Mutations in a minibinder directed at a Flavobacteriaceae antibiotic biosynthesis monooxygenase

The binder covered a largely acidic surface of an antibiotic biosynthesis monooxygenase from Flavobacteriaceae, comprising a helix, the loop that follows it, and nearby residues that included the N-terminus. All structures and binding effects described here were computed, and none was measured.

Target sequence: MIMEIMVKFELSAQENHIENIKVFFEKILQDTRDFDGCTGAQVSRSEQNPDKIVLIEYWESDTHFQKYLDWRKQTGDFNTLGSMLTTDPDIQIFELITTA

Starting sequence of the 81-residue minibinder: GFRAVLALMKRLAGDKRFSRAVRQQIARFFAFFEQALARFRELRAAYAKKGSKELEVKVLRLFEKLEGMTERFFEYMRANN

Computed backbone of the complex, before any changes:
Amino acid sequence: MIMEIMVKFELSAQENHIENIKVFFEKILQDTRDFDGCTGAQVSRSEQNPDKIVLIEYWESDTHFQKYLDWRKQTGDFNTLGSMLTTDPDIQIFELITTA
Amino acid sequence: GFRAVLALMKRLAGDKRFSRAVRQQIARFFAFFEQALARFRELRAAYAKKGSKELEVKVLRLFEKLEGMTERFFEYMRANN
């Protein structure tokens, strides 16, 4: 059984780039959901720290996620996102403990 | 086709010859497959109205996703049969 995961991206937006980041995700996030192995994806903005954006993705396995990430790097979308951030994304991977 | 796979998942999710844990996992396959199939049909309909390279790529991506989900579903069923 391949272990399902949740991936958390913490993103720190450059000043004046929040709207551009919103438009960017509106354009590309459905392609994430359409990718093989993806079971969900949501992007949210921190109310407490408005320059902080969190992207949560669910994948059937780390292998599926890594293939997807490689694809985003190849399309240039990962670099485009990076150009709107103050630092590289913080990416953390979590094994699902329960599906209840 | 994919509709037949979806129907099989629905039927097996209610089959009490499987444990509760197995039926719950089959129900998860069903829910995700149903969403992907709906998305696939939407993209095919859009492509039929105005074919484009962009839509063609998206249709193919959903087809590949549904094929992968089908393969993993049957692998799961073999391991739990």
């Amino acid at each position: 059984m391949i272990m399902e995961i949740m991936v958390k991206f913490e993103l720190s937006a450059q000043e004046n780039h929040i709207e551009n980041i919103k438009v960017f995700f509106e354009k590309i996030l459905q392609d994430t959901r359409d990718f093989d192995g993806c079971t969900g994806a949501q992007v949210s903005r921190s109310e407490q720290n408005p320059d902080k954006i969190v992207l949560i993705e669910y994948w059937e396995s780390d292998t599926h996620f890594q293939k997807y990430l490689d694809w985003r790097k190849q399309t240039g979308d990962f670099n485009t996102l990076g150009s709107m951030l103050t630092t590289d994304p913080d990416i953390q991977i979590f094994e699902l403990i329960t599906t209840a | 086709g994919f509709r037949a796979v979806l129907a099989l998942m629905k039927r097996l999710a209610g089959d009490k010859r499987f444990s509760r844990a197995v039926r719950q996992q089959i129900a998860r396959f069903f829910a995700f497959f149903e969403q992907a199939l709906a998305r696939f049909r939407e993209l095919r309909a859009a492509y039929a109205k105005k074919g484009s390279k962009e839509l063609e790529v998206k249709v193919l991506r959903l087809f590949e996703k549904l094929e992968g989900m089908t393969e993993r579903f049957f692998e799961y069923m073999r391991a739990n049969n």

The binder engaged this surface through its second and third helices. From helix 2, Arg28 and Arg39 formed salt bridges with target Glu4 and Asp34, respectively, and Phe32 lay against target Thr39. From helix 3, Arg61 paired with target Asp31, Lys65 hydrogen-bonded to the target backbone, and Arg72 paired with target Asp36 and Glu60. Each mutant was compared with the template, the best design at that point, and all mutations were in the binder.

L62V+E64N was predicted to strengthen binding. On helix 3, Val62 rested against target Asp34 as leucine had, and Asn64, like the glutamate, only grazed target Asp36. The contacts therefore did not explain the gain, although removing a negative charge near an acidic loop may have helped. This mutant became the template.

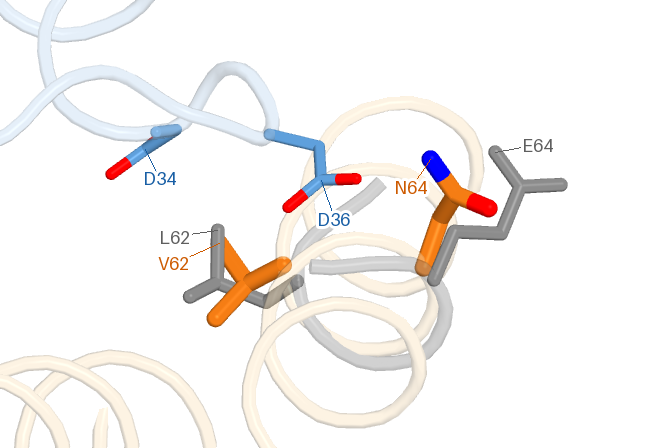
L62V+E64N beside target Asp34 and Asp36, with old side chains in gray, new ones in orange and target residues in blue. Dashes in these pictures mark polar contacts in a single prediction; the discussion ignores those that don't recur across predictions.

Predicted affinity was much lower for N64K+K65G+R72V, and no reliable complex was obtained. In the template, Lys65 hydrogen-bonded to the backbone of target Arg33 and Cys38 and lay along residues 34 to 36, while Arg72 made its salt bridges and a hydrogen bond to target His64. Neither glycine nor valine could supply these polar interactions, and a new lysine at the peripheral position 64 evidently did not compensate.

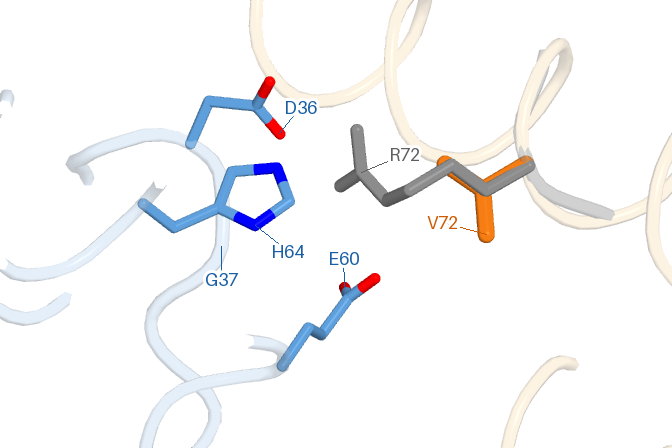
R72V, with the mutant laid onto the template pose, near target Asp36, Gly37, Glu60 and His64.

R39K+G68R+R72Q was predicted to weaken binding greatly, and its placement on the target was uncertain. Arg39 had lain against target Gln30 and Asp34, and lysine retained its charge without its broad guanidinium group. Gln72 lacked the charge that paired with target Asp36 and Glu60, while Arg68 added bulk where glycine had just reached Asp36. Any of these could have contributed.

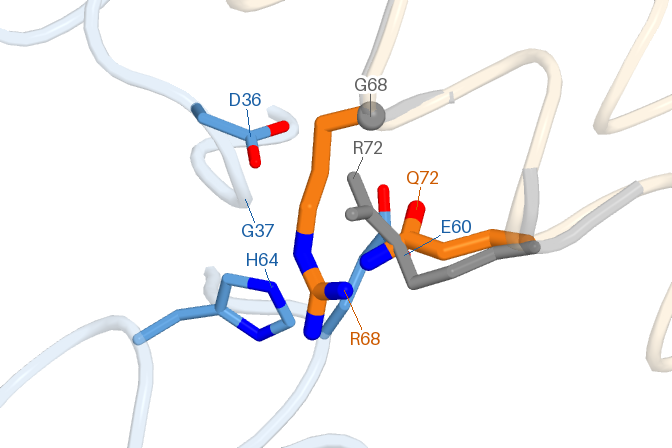
R72Q+G68R, laid onto the template pose, near target Asp36, Gly37, Glu60 and His64.

With R39L+V62R, predicted affinity fell sharply. The binder adopted a different pose, in which Leu39 had no stable contact and Arg62 formed salt bridges with target Asp36 and Glu60. Both positions had previously met target Asp34, so the new salt bridges belonged to a rearranged interface and were not additions to the old one.

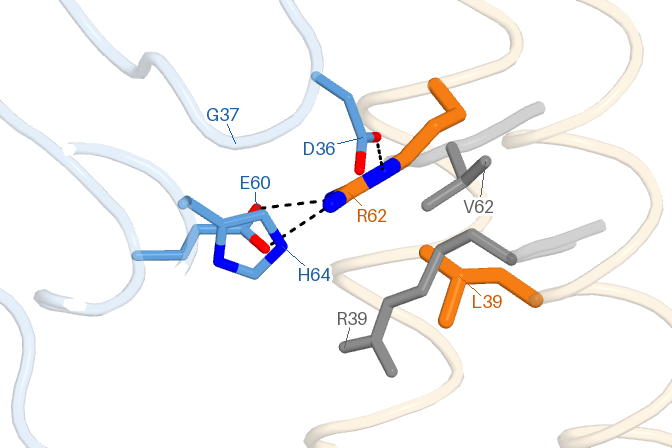
V62R+R39L, with the old binder laid onto the new pose, near target Asp36, Gly37, Glu60 and His64.

R39W+V62I+K65Y gave a far lower predicted affinity and no dependable pose. All three original residues had touched target Asp34. Isoleucine was a modest change from valine, but the aromatic substitutions removed two positive charges from an acidic patch, which seemed the likelier cause.

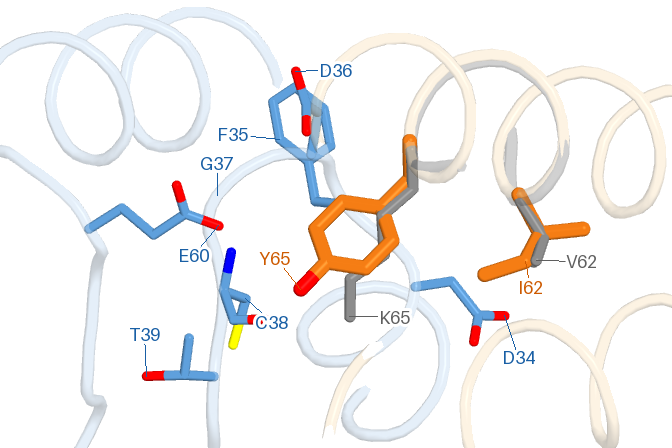
K65Y+V62I, laid onto the template pose, beside target residues Asp34 to Thr39 and Glu60.

For F32L+R41N+M69L, predicted affinity was higher. Leu32 kept the packing against target Thr39, Leu69 remained at the fringe of target Asp36 and Glu60, and position 41 made no stable contact before or after. Elsewhere on helix 2, Gln25 gained a hydrogen bond to the backbone of target Ile2 and Phe29 packed against that residue, while Arg28 left target Thr99. The smaller Leu32 may have let the helix settle against the N-terminus, but its contribution was not isolated. All three mutations were carried into the new template.

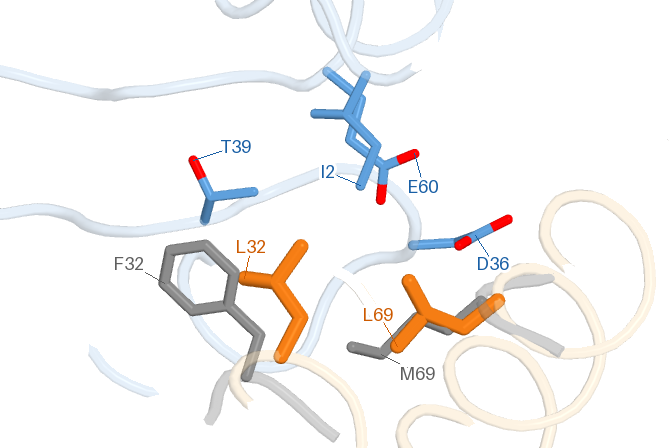
F32L+M69L with target Ile2, Asp36, Thr39 and Glu60.

F29L+L32N was predicted to weaken binding. Leu29 no longer held the contact with target Ile2, and the polar Asn32 only brushed target Thr39. The Gln25 hydrogen bond and the Arg28 salt bridge with target Glu4 also disappeared, suggesting that nonpolar packing helped hold the neighbouring polar groups in position.

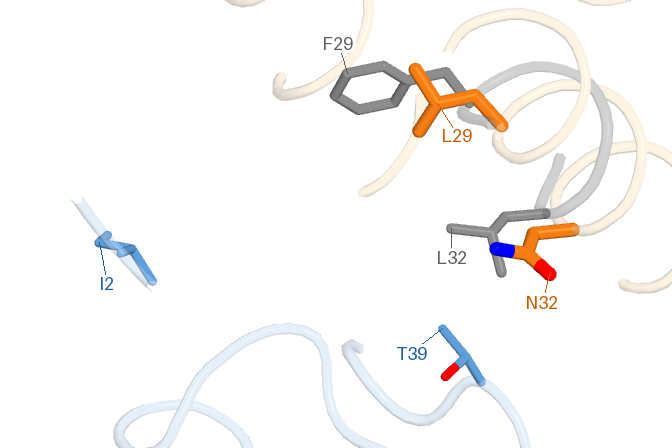
L32N+F29L with target Ile2 and Thr39.

A large drop in predicted affinity followed V62N+L69Y, for which no convincing complex emerged. Asparagine replaced the nonpolar side chain that lay on target Asp34, and tyrosine put a large ring where leucine had only skirted target Asp36 and Glu60. Poorer packing or crowding was plausible, but the template's light contacts did not settle the cause.

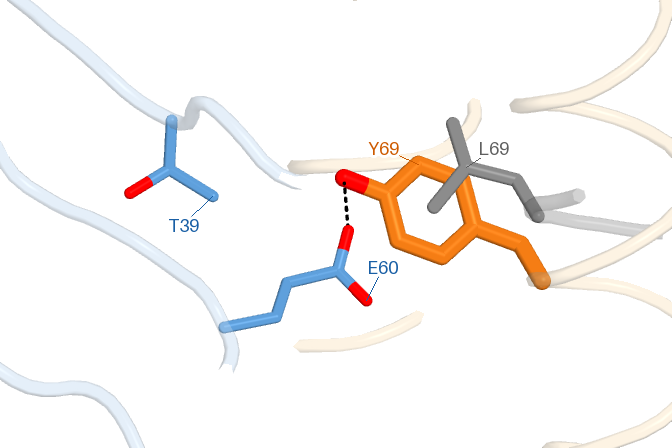
L69Y near target Thr39 and Glu60.

R28K+F29Y+R39K was predicted to bind much more weakly. The pose changed, taking residue 28 from target Glu4 to target Trp71, Thr75 and Asp77, where the lysine formed a salt bridge but also lay near the like charge of target Arg72. Tyr29 made no lasting contact, and Lys39 merely grazed target Asp36. Preserving charge and aromatic character was thus not enough to preserve the interface.

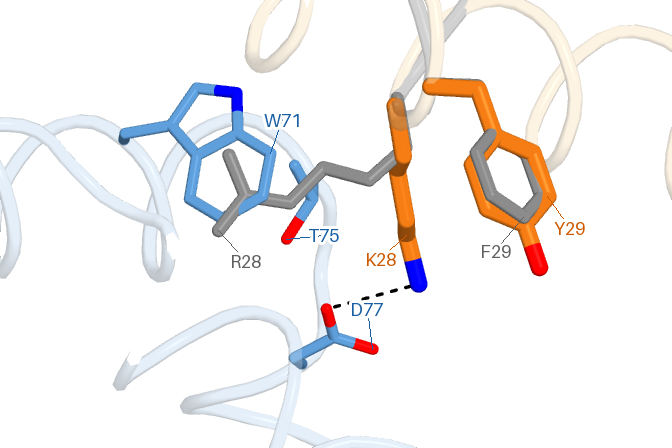
R28K+F29Y, with the old binder laid onto the new pose, near target Trp71, Thr75 and Asp77.

Predicted affinity was lower for F29S+L32T. The two small polar residues lost the contacts with target Ile2 and Thr39, and Gln25 released both target Met1 and the Ile2 backbone. As with F29L+L32N, this part of helix 2 appeared to need enough nonpolar bulk to reach the target.

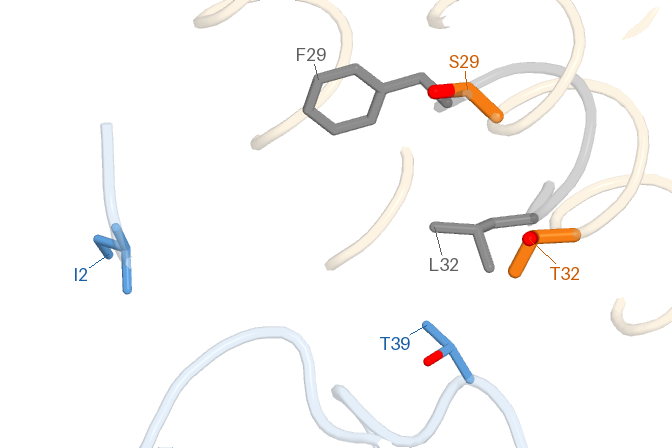
L32T+F29S with target Ile2 and Thr39.

L43V+K58Q+V62Y lowered predicted affinity greatly. In the template, Lys58 formed a salt bridge with target Asp31, Val62 sat on target Asp34, and Leu43 lay at the margin of Asp34. The mutant docked differently, with Val43 and Gln58 making no stable contact and Tyr62 just reaching target Asp36 and Glu60. The lost charge and the bulk at position 62 were both possible causes.

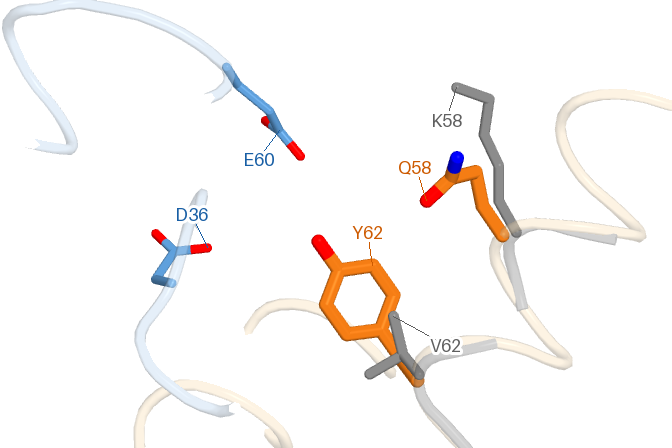
V62Y+K58Q, with the old binder laid onto the new pose, near target Asp36 and Glu60.

Q25L+K58G+L69V was predicted to weaken binding. Leu25 had no amide to hydrogen-bond to the backbone of target Ile2 and made only slight contact with target Met1. Gly58 gave up the salt bridge with target Asp31, while Val69 stayed as peripheral as leucine. The lost polar interactions offered the simplest explanation.

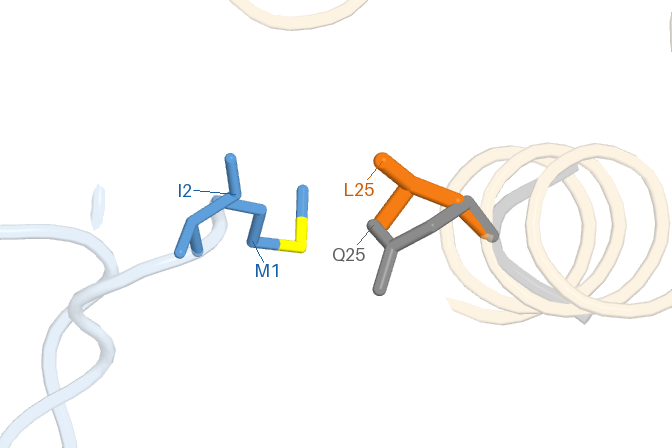
Q25L with target Met1 and Ile2.

For R28Y+K65R, predicted affinity was far lower. Arg65 reproduced the lysine's hydrogen bonds to the backbone of target Arg33 and Cys38, as well as its packing. Tyr28 stayed against target Glu4 but exchanged a salt bridge for a hydrogen bond, and Gln25 lost its hold on the target's N-terminus. The visible losses were on helix 2, yet they hardly accounted for so large an effect, and a cost from Arg65 could not be excluded.

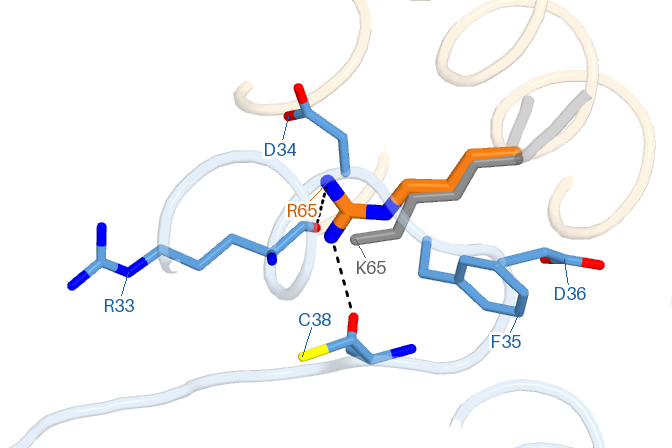
K65R with target Arg33, Asp34, Phe35, Asp36 and Cys38.

Q25M+K65Y was predicted to weaken binding severely, and the binder could not be placed with confidence. Methionine lacked the amide that had bonded to target Ile2. Tyrosine was probably a poor substitute for Lys65, whose slender chain and ammonium group suited the backbone carbonyls around the target's acidic loop.

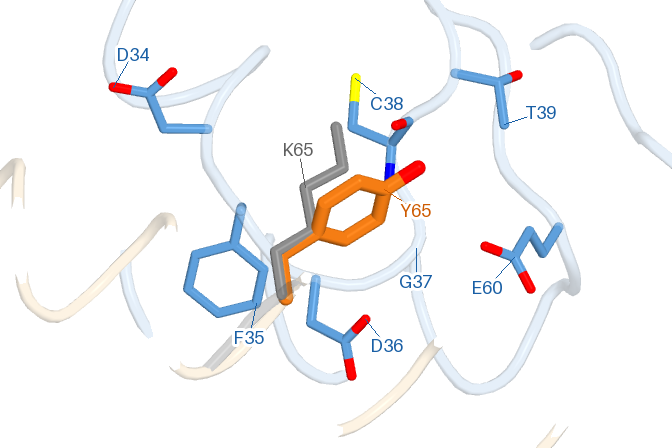
K65Y, laid onto the template pose, beside target residues Asp34 to Thr39 and Glu60.

R28L+F29W+L32F had a much lower predicted affinity. In an altered pose, these residues left target Glu4, Ile2 and Thr39. Phe32 now packed against target Asp31, Asp34 and Phe35, while Leu28 brushed Asp31 and Trp71, and Trp29 brushed Asp34. Because Phe32 had been compatible with the original pose, the lost Arg28 charge, the larger ring at 29 or the combined bulk more probably drove the shift.

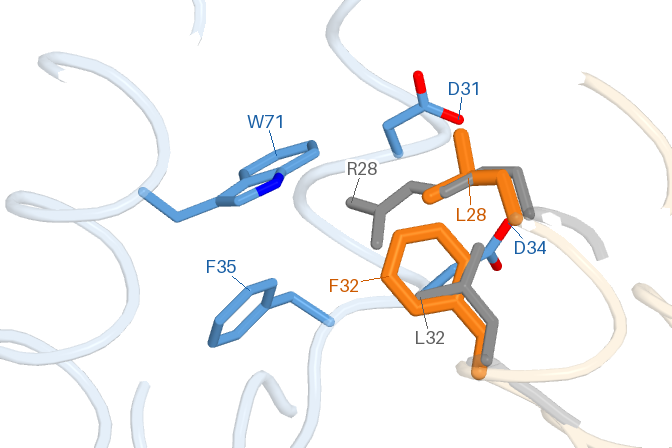
L32F+R28L, with the old binder laid onto the new pose, near target Asp31, Asp34, Phe35 and Trp71.

With N64G+R72Y, predicted affinity declined. Gly64 remained marginal to target Asp36. Tyr72 gave up the arginine's salt bridges and its contact with target His64, instead packing against target Ile2, Glu4 and Glu60 and hydrogen-bonding to Glu4. Gln25 and Phe29 lost their N-terminal contacts, possibly because the ring competed for Ile2. Its new contacts may have limited the penalty.

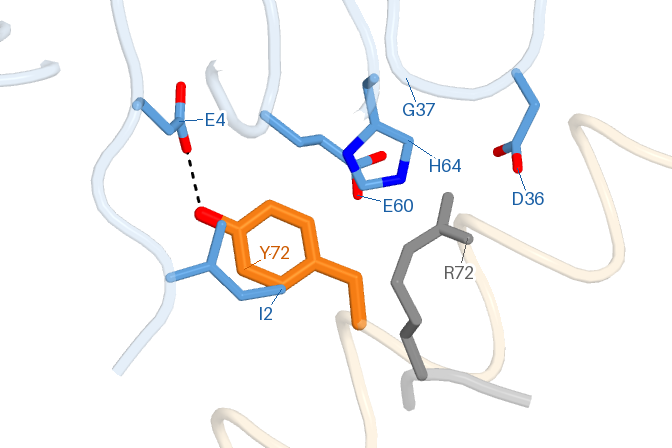
R72Y with target Ile2, Glu4, Asp36, Gly37, Glu60 and His64.

Binding was predicted to be far weaker for F29M+L43F+R72E, which yielded no trustworthy pose. Glu72 placed a negative charge where arginine had paired with target Asp36 and Glu60, making repulsion likely. The mutant also removed the ring that lay on target Ile2 and enlarged residue 43 beside target Asp34, so the charge reversal could not be blamed alone.

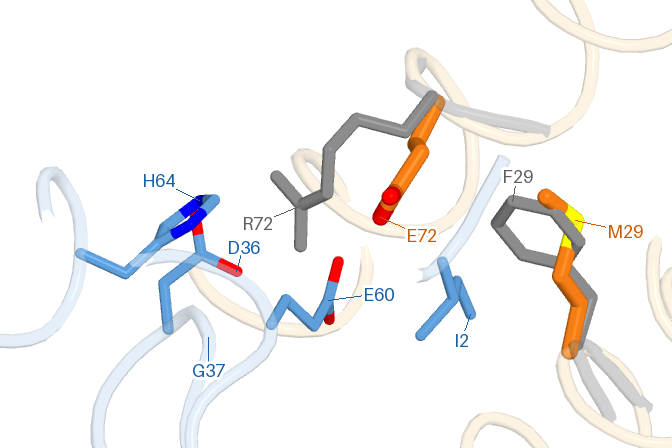
R72E+F29M, laid onto the template pose, near target Ile2, Asp36, Gly37, Glu60 and His64.

L32T+R39N+K58Y sharply reduced predicted affinity and left the pose undetermined. The neutral Asn39 and Tyr58 could not replace the salt bridges to target Asp34 and Asp31, and Thr32 offered less nonpolar surface to target Thr39. L32T had been less costly alongside F29S, which pointed to the changes facing the acidic helix.

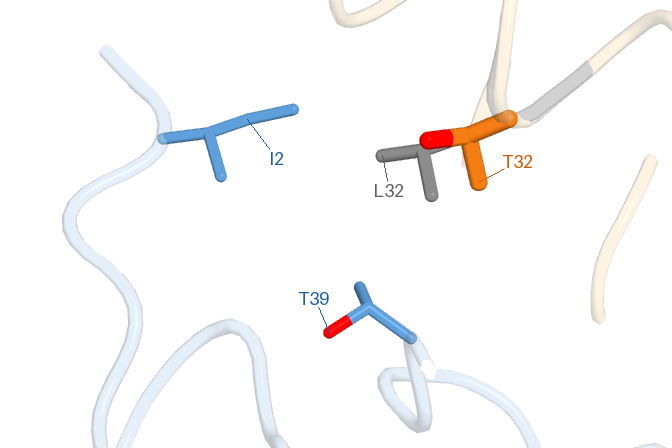
L32T, laid onto the template pose, near target Ile2 and Thr39.

Predicted affinity was lower for L32M+N64E. Met32 still packed against target Thr39, and Glu64 only skimmed target Asp36, but Gln25 lost its N-terminal contacts and Arg61 its salt bridge with target Asp31. The restored negative charge or the longer, more flexible methionine may have shifted the binder, although the contacts did not distinguish between them.

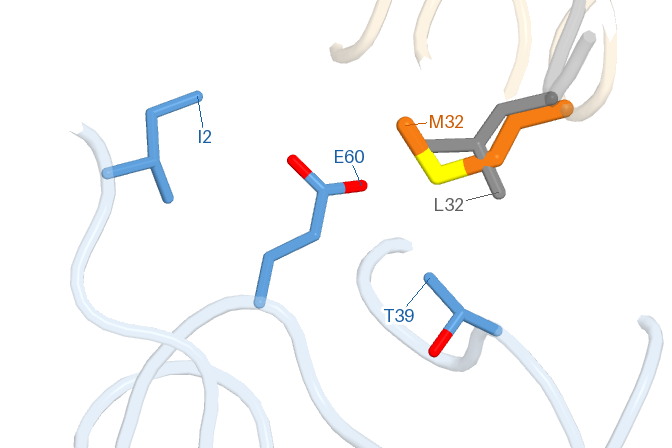
L32M with target Ile2, Thr39 and Glu60.

The best design overall therefore carried F32L+R41N+L62V+E64N+M69L. Its predicted affinity was much higher than that of the starting design, and its interface was modelled with confidence.

Final sequence: GFRAVLALMKRLAGDKRFSRAVRQQIARFFALFEQALARFNELRAAYAKKGSKELEVKVLRVFNKLEGLTERFFEYMRANN

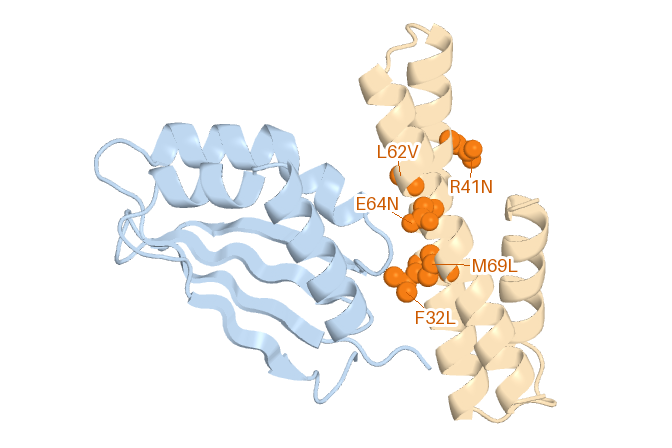
The final complex, with the target in pale blue, the binder in pale orange and side chains that differ from the start as orange spheres.

The predictions favored a binder that met this acidic surface with precisely placed positive charges. Arg39 paired with target Asp34, Lys58 and Arg61 with Asp31, Arg72 with Asp36 and Glu60, and Arg28 with Glu4, while Lys65 bonded to the backbone of target Arg33 and Cys38. Every mutant altered at position 28, 39 or 65 had a much lower predicted affinity, even with lysine and arginine interchanged, and no replacement at 58 or 72 appeared in an improved design. Mutations always came in combination, so these preferences were inferred from recurring patterns, and Arg61 was never varied.

Around the charges, the predictions favored close nonpolar packing, with phenylalanine at 29 against target Ile2, leucine at 32 against Thr39 and a compact valine at 62 against Asp34. Gln25 supplied an amide for the Ile2 backbone and, with the unvaried Tyr76, covered target Met1. At the margin, the favored residues were neutral asparagine at 64 and leucine at 69. The changes to avoid were removal or reversal of the interface charges, small polar residues at 29 and 32, bulky or polar residues at 62, and an acidic side chain facing target Asp36.